The target is a thioesterase domain-containing protein from Eurotiales.

Target sequence: MAEKDHPPSAPPPTSYMSEPTADPALLDPFRAIGWSNSLLNSPDYYPIRTWSRLPKPHTGEDGFFAGTLATSSTIPHCLTLRRRNLPPPPQEVPVWPSPTATPSSAPSPIPPDIIMMVDLATPGVSGHPSTAHGGVVATLLDEAMSLAVAMHAPASGDHPRGAIYTAQLDVRYKKPLRVPGLVVVRTKVVARVGRKYWVRAQAVQEESDENNGGGLGGHLEWAKKKTVVTDAMAFWIQTAPSL

Starting minibinder sequence: EAIITLEEFKELFKEQAEKEEDEESKKEMLEILADPKDLEDFYKRFQEPLKEYVEEKGKISKEDILELIRRFRDM

Modelled complex:
């Protein structure tokens, strides 16, 4: 409808991106899954509310993530872990991955800025049977990237800061992302120069018990194998603030 | 090619386990140390992250390896 009634989104308030949450409705579904429960116990991360999953009916902002992709048949639960000690991003622009390079199957050893935990249901996110649609995977990577950028581009106090948006998203699919089940999206702003952000993300799933090396530490959750099924590099821009 | 041997990894893993402040993490690390097969399997899985760290940072110190061991639960 009219453009003037739908201005670009402002970044989330600083307090929203930094204050811990103890809401049992957000935490309990992930405490019930061994892997996500282990992540919730990490000393380096803490749970925050997921801004994209906050319904904003006044403006319609995030209707896709907070509405369409927040149903019992799509994504009934989502929770973001924020890095407790978040360093500023480097100012050196990264080298983009070569189109012919094979992405690593192991999660990056570099600590992410956030870990977004996503409980995927069926059939609302399926492409092939028991497999997330490739577009949904790209969507989740983009969602997690927006949260990581927001942590480094907080809104100013009395004035809205400029909106953030994806300028380029380069997605590399390695393995089918299984549904239903947990996916963990690890995301880091790898460089910032002014209003320009370079962001990497990895969608990670835990291997089935059958594939976990015949029971290595079967009760030791973090020792179970985690595999990157898809990764992405993106270029994001923050516009000038509106006054 | 391995950046550290299994014996070097065992000593570093033990050192990190003794320093671990999180009680659940420490308990899990000590369980891995107590079973040589579990330790060897963990050592094998640790190799790819080590290689990626060196590729990204250009070098790796003892303190970096200890930190990677500590953070493995988050990977």
């Amino acid at each position: 409808m009219a453009e003037k009634d739908h201005p670009p989104s402002a970044p989330p308030p600083t307090s929203y991106m930094s204050e811990p949450t103890a809401d049992p409705a957000l935490l309990d579904p992930f405490r019930a899954i061994g892997w996500s429960n282990s992540l919730l116990n990490s000393p380096d991360y803490y749970p925050i509310r997921t801004w994209s999953r906050l319904p904003k009916p006044h403006t319609g902002e995030d209707g896709f993530f907070a509405g369409t992709l927040a149903t019992s048949s799509t994504i009934p639960h989502c929770l973001t872990l924020r890095r407790r000690n978040l360093p500023p991003p480097p100012q050196e622009v990264p080298v983009w991955p070569s189109p012919t390079a094979t992405p690593s199957s192991a999660p990056s050893p570099i600590p992410p800025d956030i870990i977004m935990m996503v409980d995927l249901a069926t059939p609302g996110v399926s492409g092939h049977p028991s497999t997330a649609h490739g577009g949904v995977v790209a969507t989740l990577l983009d969602e997690a990237m927006s949260l990581a950028v927001a942590m480094h581009a907080p809104a100013s106090g009395d004035h809205p800061r400029g909106a953030i948006y994806t300028a380029q998203l380069d997605v590399r699919y390695k393995k089918p992302l299984r549904v239903p089940g947990l996916v963990v999206v690890r995301t880091k702003v790898v460089a910032r120069v002014g209003r320009k952000y370079w962001v990497r993300a990895q969608a990670v799933q835990e291997e089935s018990d059958e594939n976990n090396g015949g029971g290595l530490g079967g009760h030791l959750e973090w020792a179970k194998k985690k595999t990157v099924v898809t990764d992405a590099m993106a270029f994001w821009i923050q516009t000038a603030p509106s006054l | 090619e391995a950046i550290i041997t299994l014996e070097e990894f065992k000593e570093l893993f033990k050192e990190q386990a003794e320093k671990e402040e999180d009680e659940e993490s420490k308990k899990e690390m000590l369980e891995i140390l107590a079973d040589p097969k579990d330790l060897e399997d963990f050592y094998k899985r640790f190799q790819e992250p080590l290689k990626e760290y060196v590729e990204e940072k250009g070098k790796i110190s003892k303190e970096d390896i200890l930190e990677l061991i500590r953070r493995f639960r988050d990977m």

Nothing here was measured experimentally, and all structures and effects on binding are computational predictions.

The first design takes the starting binder as its template and changes Glu24 to Ser, Arg70 to Trp and Asp74 to Ile. Glu24 only grazes the target's Asn41, Arg70 forms a salt bridge with its Asp44, and Asp74 hydrogen-bonds to its Ser42 and, through the backbone, Arg186. The combination is computed to be strongly unfavorable, and the binder cannot be placed reliably. Trp and Ile cannot reproduce those polar side-chain interactions, which may be the cause, though no mutation is isolated.

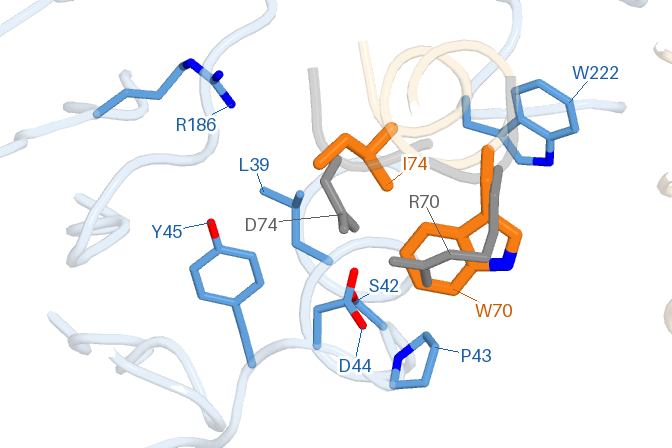
Binder Asp74 to Ile and Arg70 to Trp, overlaid on the template's pose near target Ser42, Asp44 and Arg186, with old side chains gray, new ones orange and target residues blue. Each close-up shows one of several predicted models, with close polar atoms joined by dashes; some don't hold up in repeat predictions, and the text doesn't count them.

The next design changes Glu31 to Leu, Arg45 to Asp and Arg70 to Val. In the template, Glu31 hydrogen-bonds to target His219, Arg45 to the backbone of target Ala223 and Lys224, and Arg70 pairs with target Asp44. This set is also computed to be strongly unfavorable, with no dependable binding mode. One plausible contribution is that Asp is too short to follow Arg and cannot donate hydrogen bonds to backbone carbonyls.

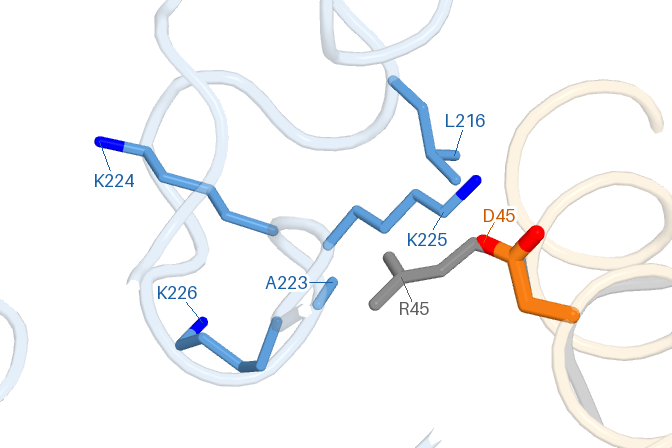
Binder Arg45 to Asp, overlaid on the template's pose near target Ala223, Lys224 and Lys225.

Glu28 to Arg is a single mutation in the binder's second helix, where the glutamate lies against target Leu220 and Trp222 and hydrogen-bonds to the latter. The charge reversal is computed to be highly unfavorable, leaving the binder's position uncertain. Arg is longer and cannot accept a hydrogen bond as a carboxylate does, so size, charge or both probably matter here.

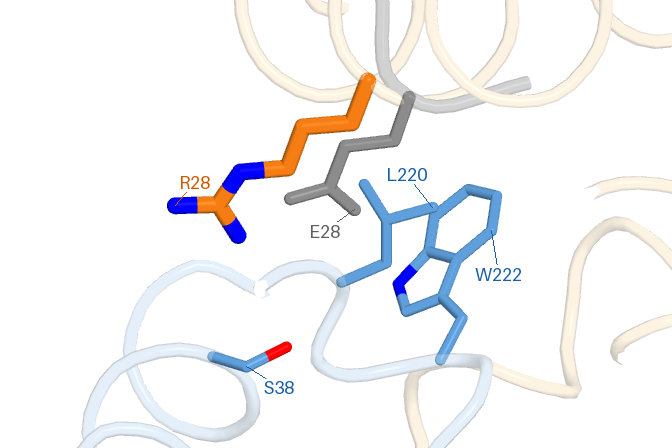
Binder Glu28 to Arg, with target Ser38, Leu220 and Trp222.

Another design combines Glu31 to Thr, Ile32 to Phe and Met75 to Glu. Glu31 is the partner of target His219, Ile32 rests on target Leu220 and Trp222, and the terminal Met75 lies on target Pro107 and Pro109. Together they are computed to be very unfavorable, again without a trustworthy pose. Phe may crowd the tryptophan, and a charge may suit the proline surface poorly, but these effects cannot be separated.

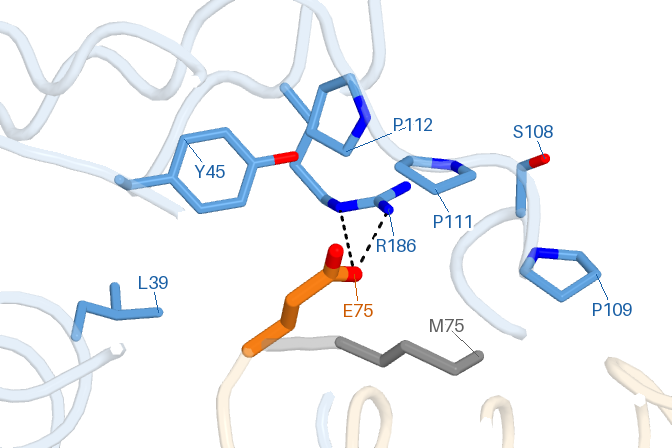
Binder Met75 to Glu, with target Pro109, Pro111 and Arg186.

Asp38 to Leu alters a residue in the binder's third helix that sits against target Leu216. The mutation is computed to be favorable, and this design becomes the template. Leu38 touches both Leu216 and Gly217 of the target loop, presumably offering that nonpolar patch a better partner than a carboxylate that prefers water. Elsewhere, binder Ser25 settles against target Trp222, and binder Glu28 trades a hydrogen bond to Trp222 for one to the backbone of target Glu221.

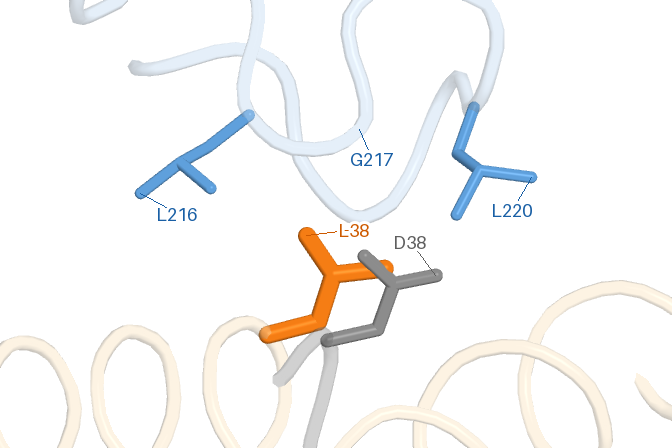
Binder Asp38 to Leu, with target Leu216, Gly217 and Leu220.

On this template, a design changes Ser25 to Asp, Met29 to Leu and Leu38 back to Asp. Ser25 and Met29 both contact target Trp222, while Leu38 covers target Leu216 and Gly217. The result is computed to be unfavorable. Leu29 still meets the tryptophan, Asp25 only brushes it, and Asp38 has no lasting target contact. Since Leu38 helped on its own, the reversion likely explains at least part of the loss.

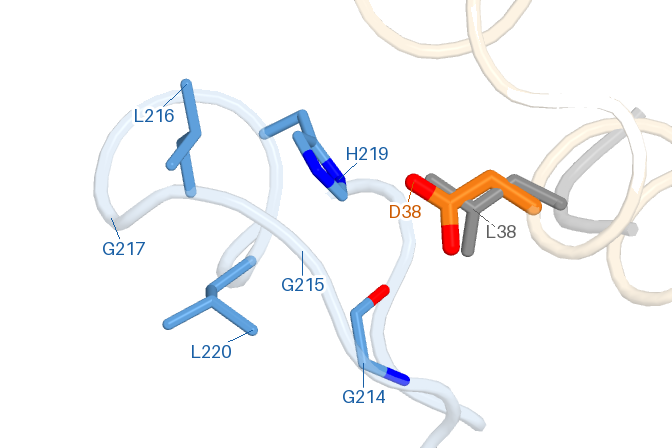
Binder Leu38 to Asp, with target Leu216, Gly217 and Leu220.

Ser61 to Thr falls in a binder loop with no persistent target contact. It is computed to be neutral and is not kept. Thr61 also stays clear of the target, so its extra methyl group has nothing there to engage.

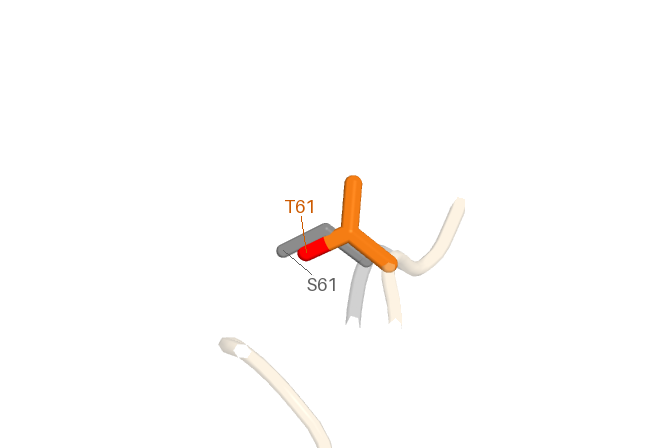
Binder Ser61 to Thr, with no target residue near enough to be drawn.

Phe72 to Leu lies in the binder's fourth helix, where the ring makes only glancing contact with target Trp222 in this template. This substitution is computed to be unfavorable. Leu72 no longer reliably reaches the target, binder Ser25 leaves Trp222, and binder Arg45 loses its hydrogen bond to the backbone of target Lys224. The phenylalanine may support the packing around the tryptophan more than its light contact suggests.

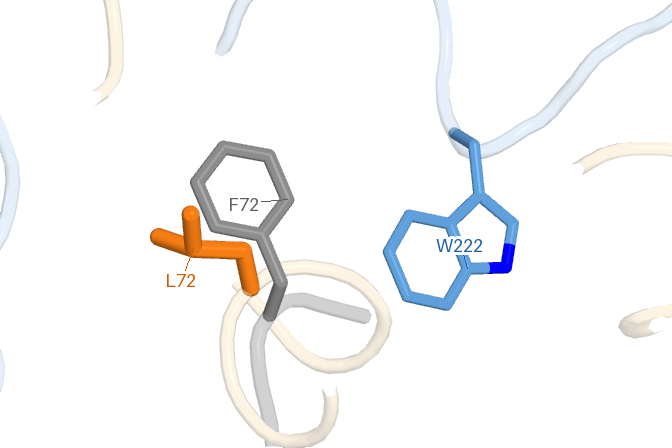
Binder Phe72 to Leu, with target Trp222.

Glu31 to Val, Arg45 to Gln and Glu56 to Asp come together next. Glu31 hydrogen-bonds to target His219, Arg45 engages the backbone of target Ala223 and Lys224, and Glu56 lies on target Ile110. The design is computed to be strongly unfavorable. Val31 touches target Leu216 and Leu220 but gives up the histidine, Gln45 keeps the bond to Ala223 but not to Lys224, and Asp56 scarcely reaches Ile110. Each side chain is shorter than before, and the lost reach and hydrogen bonding probably outweigh the new nonpolar contact.

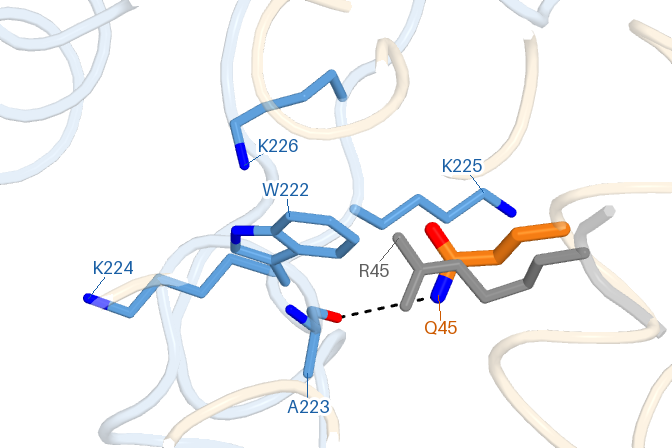
Binder Arg45 to Gln, with target Ala223, Lys224 and Lys225.

The following design changes Met29 to Leu, Pro49 to Met and Tyr53 to Leu. Met29 contacts target Trp222, Pro49 sits on target Ala106, and Tyr53 spans target Pro109 and Ile110. These mutations are computed to be unfavorable as a group. Leu29 and Met49 retain their partners, but Leu53 touches only Pro109, and binder Phe42 comes away from Trp222. An aromatic ring may cover the proline-rich loop better than leucine, although replacing Pro49 could also reshape the binder's helix.

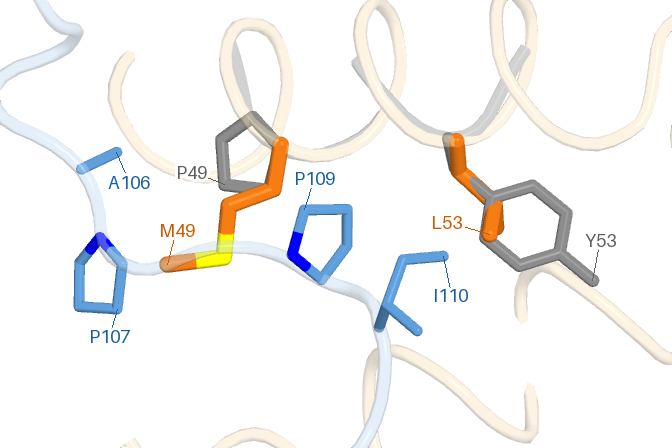
Binder Pro49 to Met and Tyr53 to Leu, with target Ala106, Pro109 and Ile110.

Glu31 to Phe, Arg45 to Glu and Asp74 to Tyr replace the residues that hydrogen-bond, respectively, to target His219, the target backbone at Ala223 and Lys224, and target Ser42. The combination is computed to be highly unfavorable, and the binder shifts on the target. Phe31 now just grazes target Ile110, Glu45 has no stable partner, and Tyr74 lies against target Tyr45. The lost hydrogen bonds may have helped set the binder's orientation.

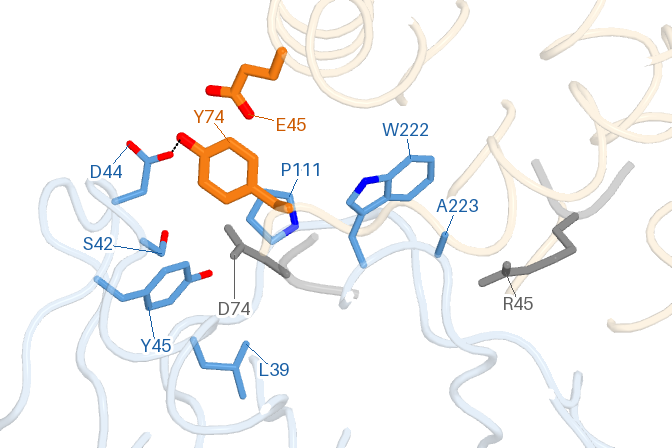
Binder Asp74 to Tyr and Arg45 to Glu, with target Ser42, Tyr45 and Ala223.

Asp35 to Asn, Phe42 to Ile and Glu56 to Tyr make up the next design. Asp35, in a binder loop, has no consistent target contact, Phe42 rests on target Trp222, and Glu56 on target Ile110. This set is computed to be favorable and becomes the template. Asn35 brushes target Leu216, while Ile42 and Tyr56 keep their predecessors' partners. Binder Phe13 and Ile32 gain contact with Trp222 and binder Glu52 hydrogen-bonds to target Ser108, although binder Tyr53 leaves Ile110 and binder Arg45 lets go of target Lys224. The smaller Ile may let neighbors close around the tryptophan, and Tyr offers Ile110 more nonpolar surface, but the credit cannot be divided.

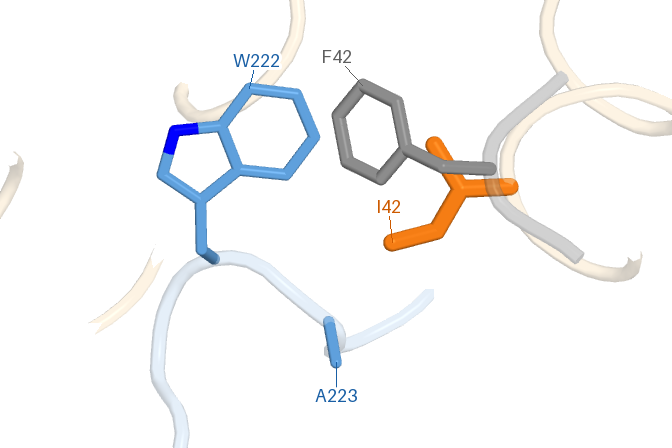
Binder Phe42 to Ile, with target Trp222 and Ala223.

From there, a design changes Glu23 to Pro, Ser25 to Asp and Lys57 to Tyr. Neither Glu23 nor Lys57 holds a target contact, and Ser25 now only skims target Trp222. The three together are computed to be favorable, giving a new template. Tyr57 joins Tyr56 on target Ile110, Asp25 lies against Trp222, and Pro23 stays off the target, perhaps stiffening the start of the binder's second helix. Binder Asp41 also gains contact with target Leu216, while binder Glu48 loses its hydrogen bond to target Ser104. Extra cover for Ile110 is a reasonable explanation, though untested alone. Asp25 also appeared in an unfavorable design, so its own effect is unclear.

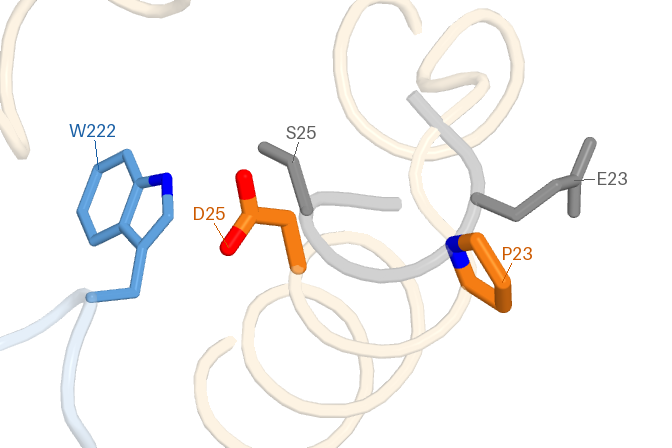
Binder Ser25 to Asp and Glu23 to Pro, with target Trp222.

Lys37 to Glu reverses the charge of a binder residue that only just reaches target Leu216. The effect is computed to be neutral, and the template stands. Glu37 makes the same marginal contact, and binder Glu48 regains its bond to target Ser104 without evident benefit. Charge seems to matter little at this edge.

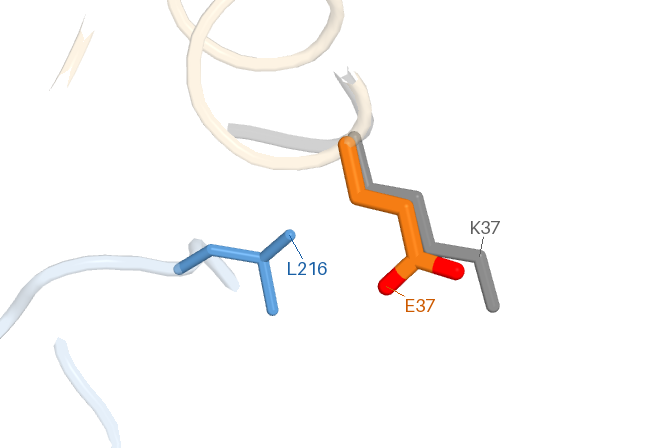
Binder Lys37 to Glu, with target Leu216.

Asp41 to Glu lengthens a binder side chain that lies against target Leu216 and hydrogen-bonds to its backbone. This too is computed to be neutral and is not carried forward. Glu41 keeps no stable target contact, so the aspartate's interaction apparently adds little, perhaps because water can replace it.

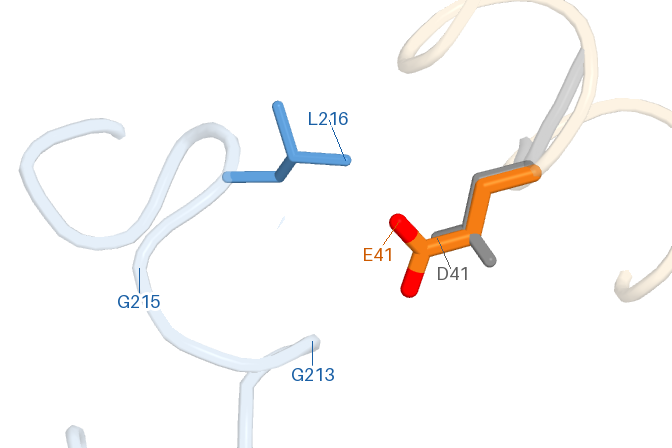
Binder Asp41 to Glu, with target Gly213, Gly215 and Leu216.

Pro49 to Phe, Glu52 to Met and Tyr53 to Leu all lie along the binder's third helix and all replace residues touching target Pro109. Pro49 also contacts target Ala106, while Glu52 hydrogen-bonds to target Ser108 and forms a salt bridge with target Arg200. The design is computed to be strongly unfavorable. The new residues touch only Pro109, and farther away binder Leu38 and Asp41 leave target Leu216. Losing the polar interactions of Glu52 and the compact shape of Pro49 may unseat the whole helix.

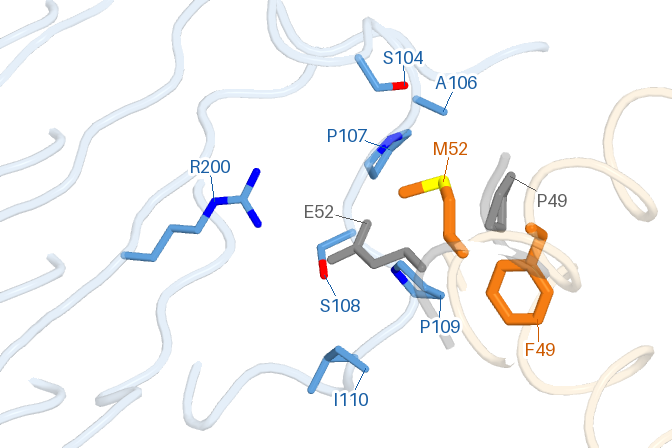
Binder Glu52 to Met and Pro49 to Phe, with target Ala106, Ser108, Pro109 and Arg200.

The best design overall is therefore the template carrying Glu23 to Pro, Ser25 to Asp, Asp35 to Asn, Asp38 to Leu, Phe42 to Ile, Glu56 to Tyr and Lys57 to Tyr. It is computed to be far more favorable than the start, with a confidently predicted interface.

Its sequence: EAIITLEEFKELFKEQAEKEEDPEDKKEMLEILANPKLLEDIYKRFQEPLKEYVEYYGKISKEDILELIRRFRDM

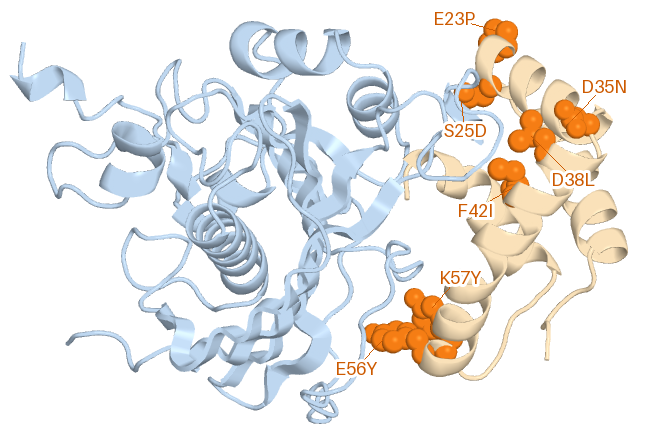
The final complex, with the target pale blue, the binder pale orange and side chains that differ from the start as orange spheres.

The predictions favor a binder that surrounds target Trp222 with nonpolar side chains, here Phe13, Met29, Ile32, Ile42 and Phe72, with the ring at 72 preferred over leucine. They also favor leucine at binder position 38 against target Leu216, and designs that cover target Pro109 and Ile110 with Pro49 and tyrosines at 53, 56 and 57. Around these patches, the preferred designs keep binder Glu28 by target Glu221 and Trp222, Glu31 on target His219, Arg45 on the backbone of target Ala223, Glu52 on target Ser108 and Arg200, Arg70 on target Asp44, and Asp74 by target Ser38.

The predictions argue against Arg at binder position 28, Asp at 38 and Leu at 72, each supported by a single-mutation comparison. They also discourage shortening, reversing the charge of or making nonpolar the other polar anchors, although that evidence comes from combined mutations. The substitutions tried at binder positions 37, 41 and 61 make little predicted difference.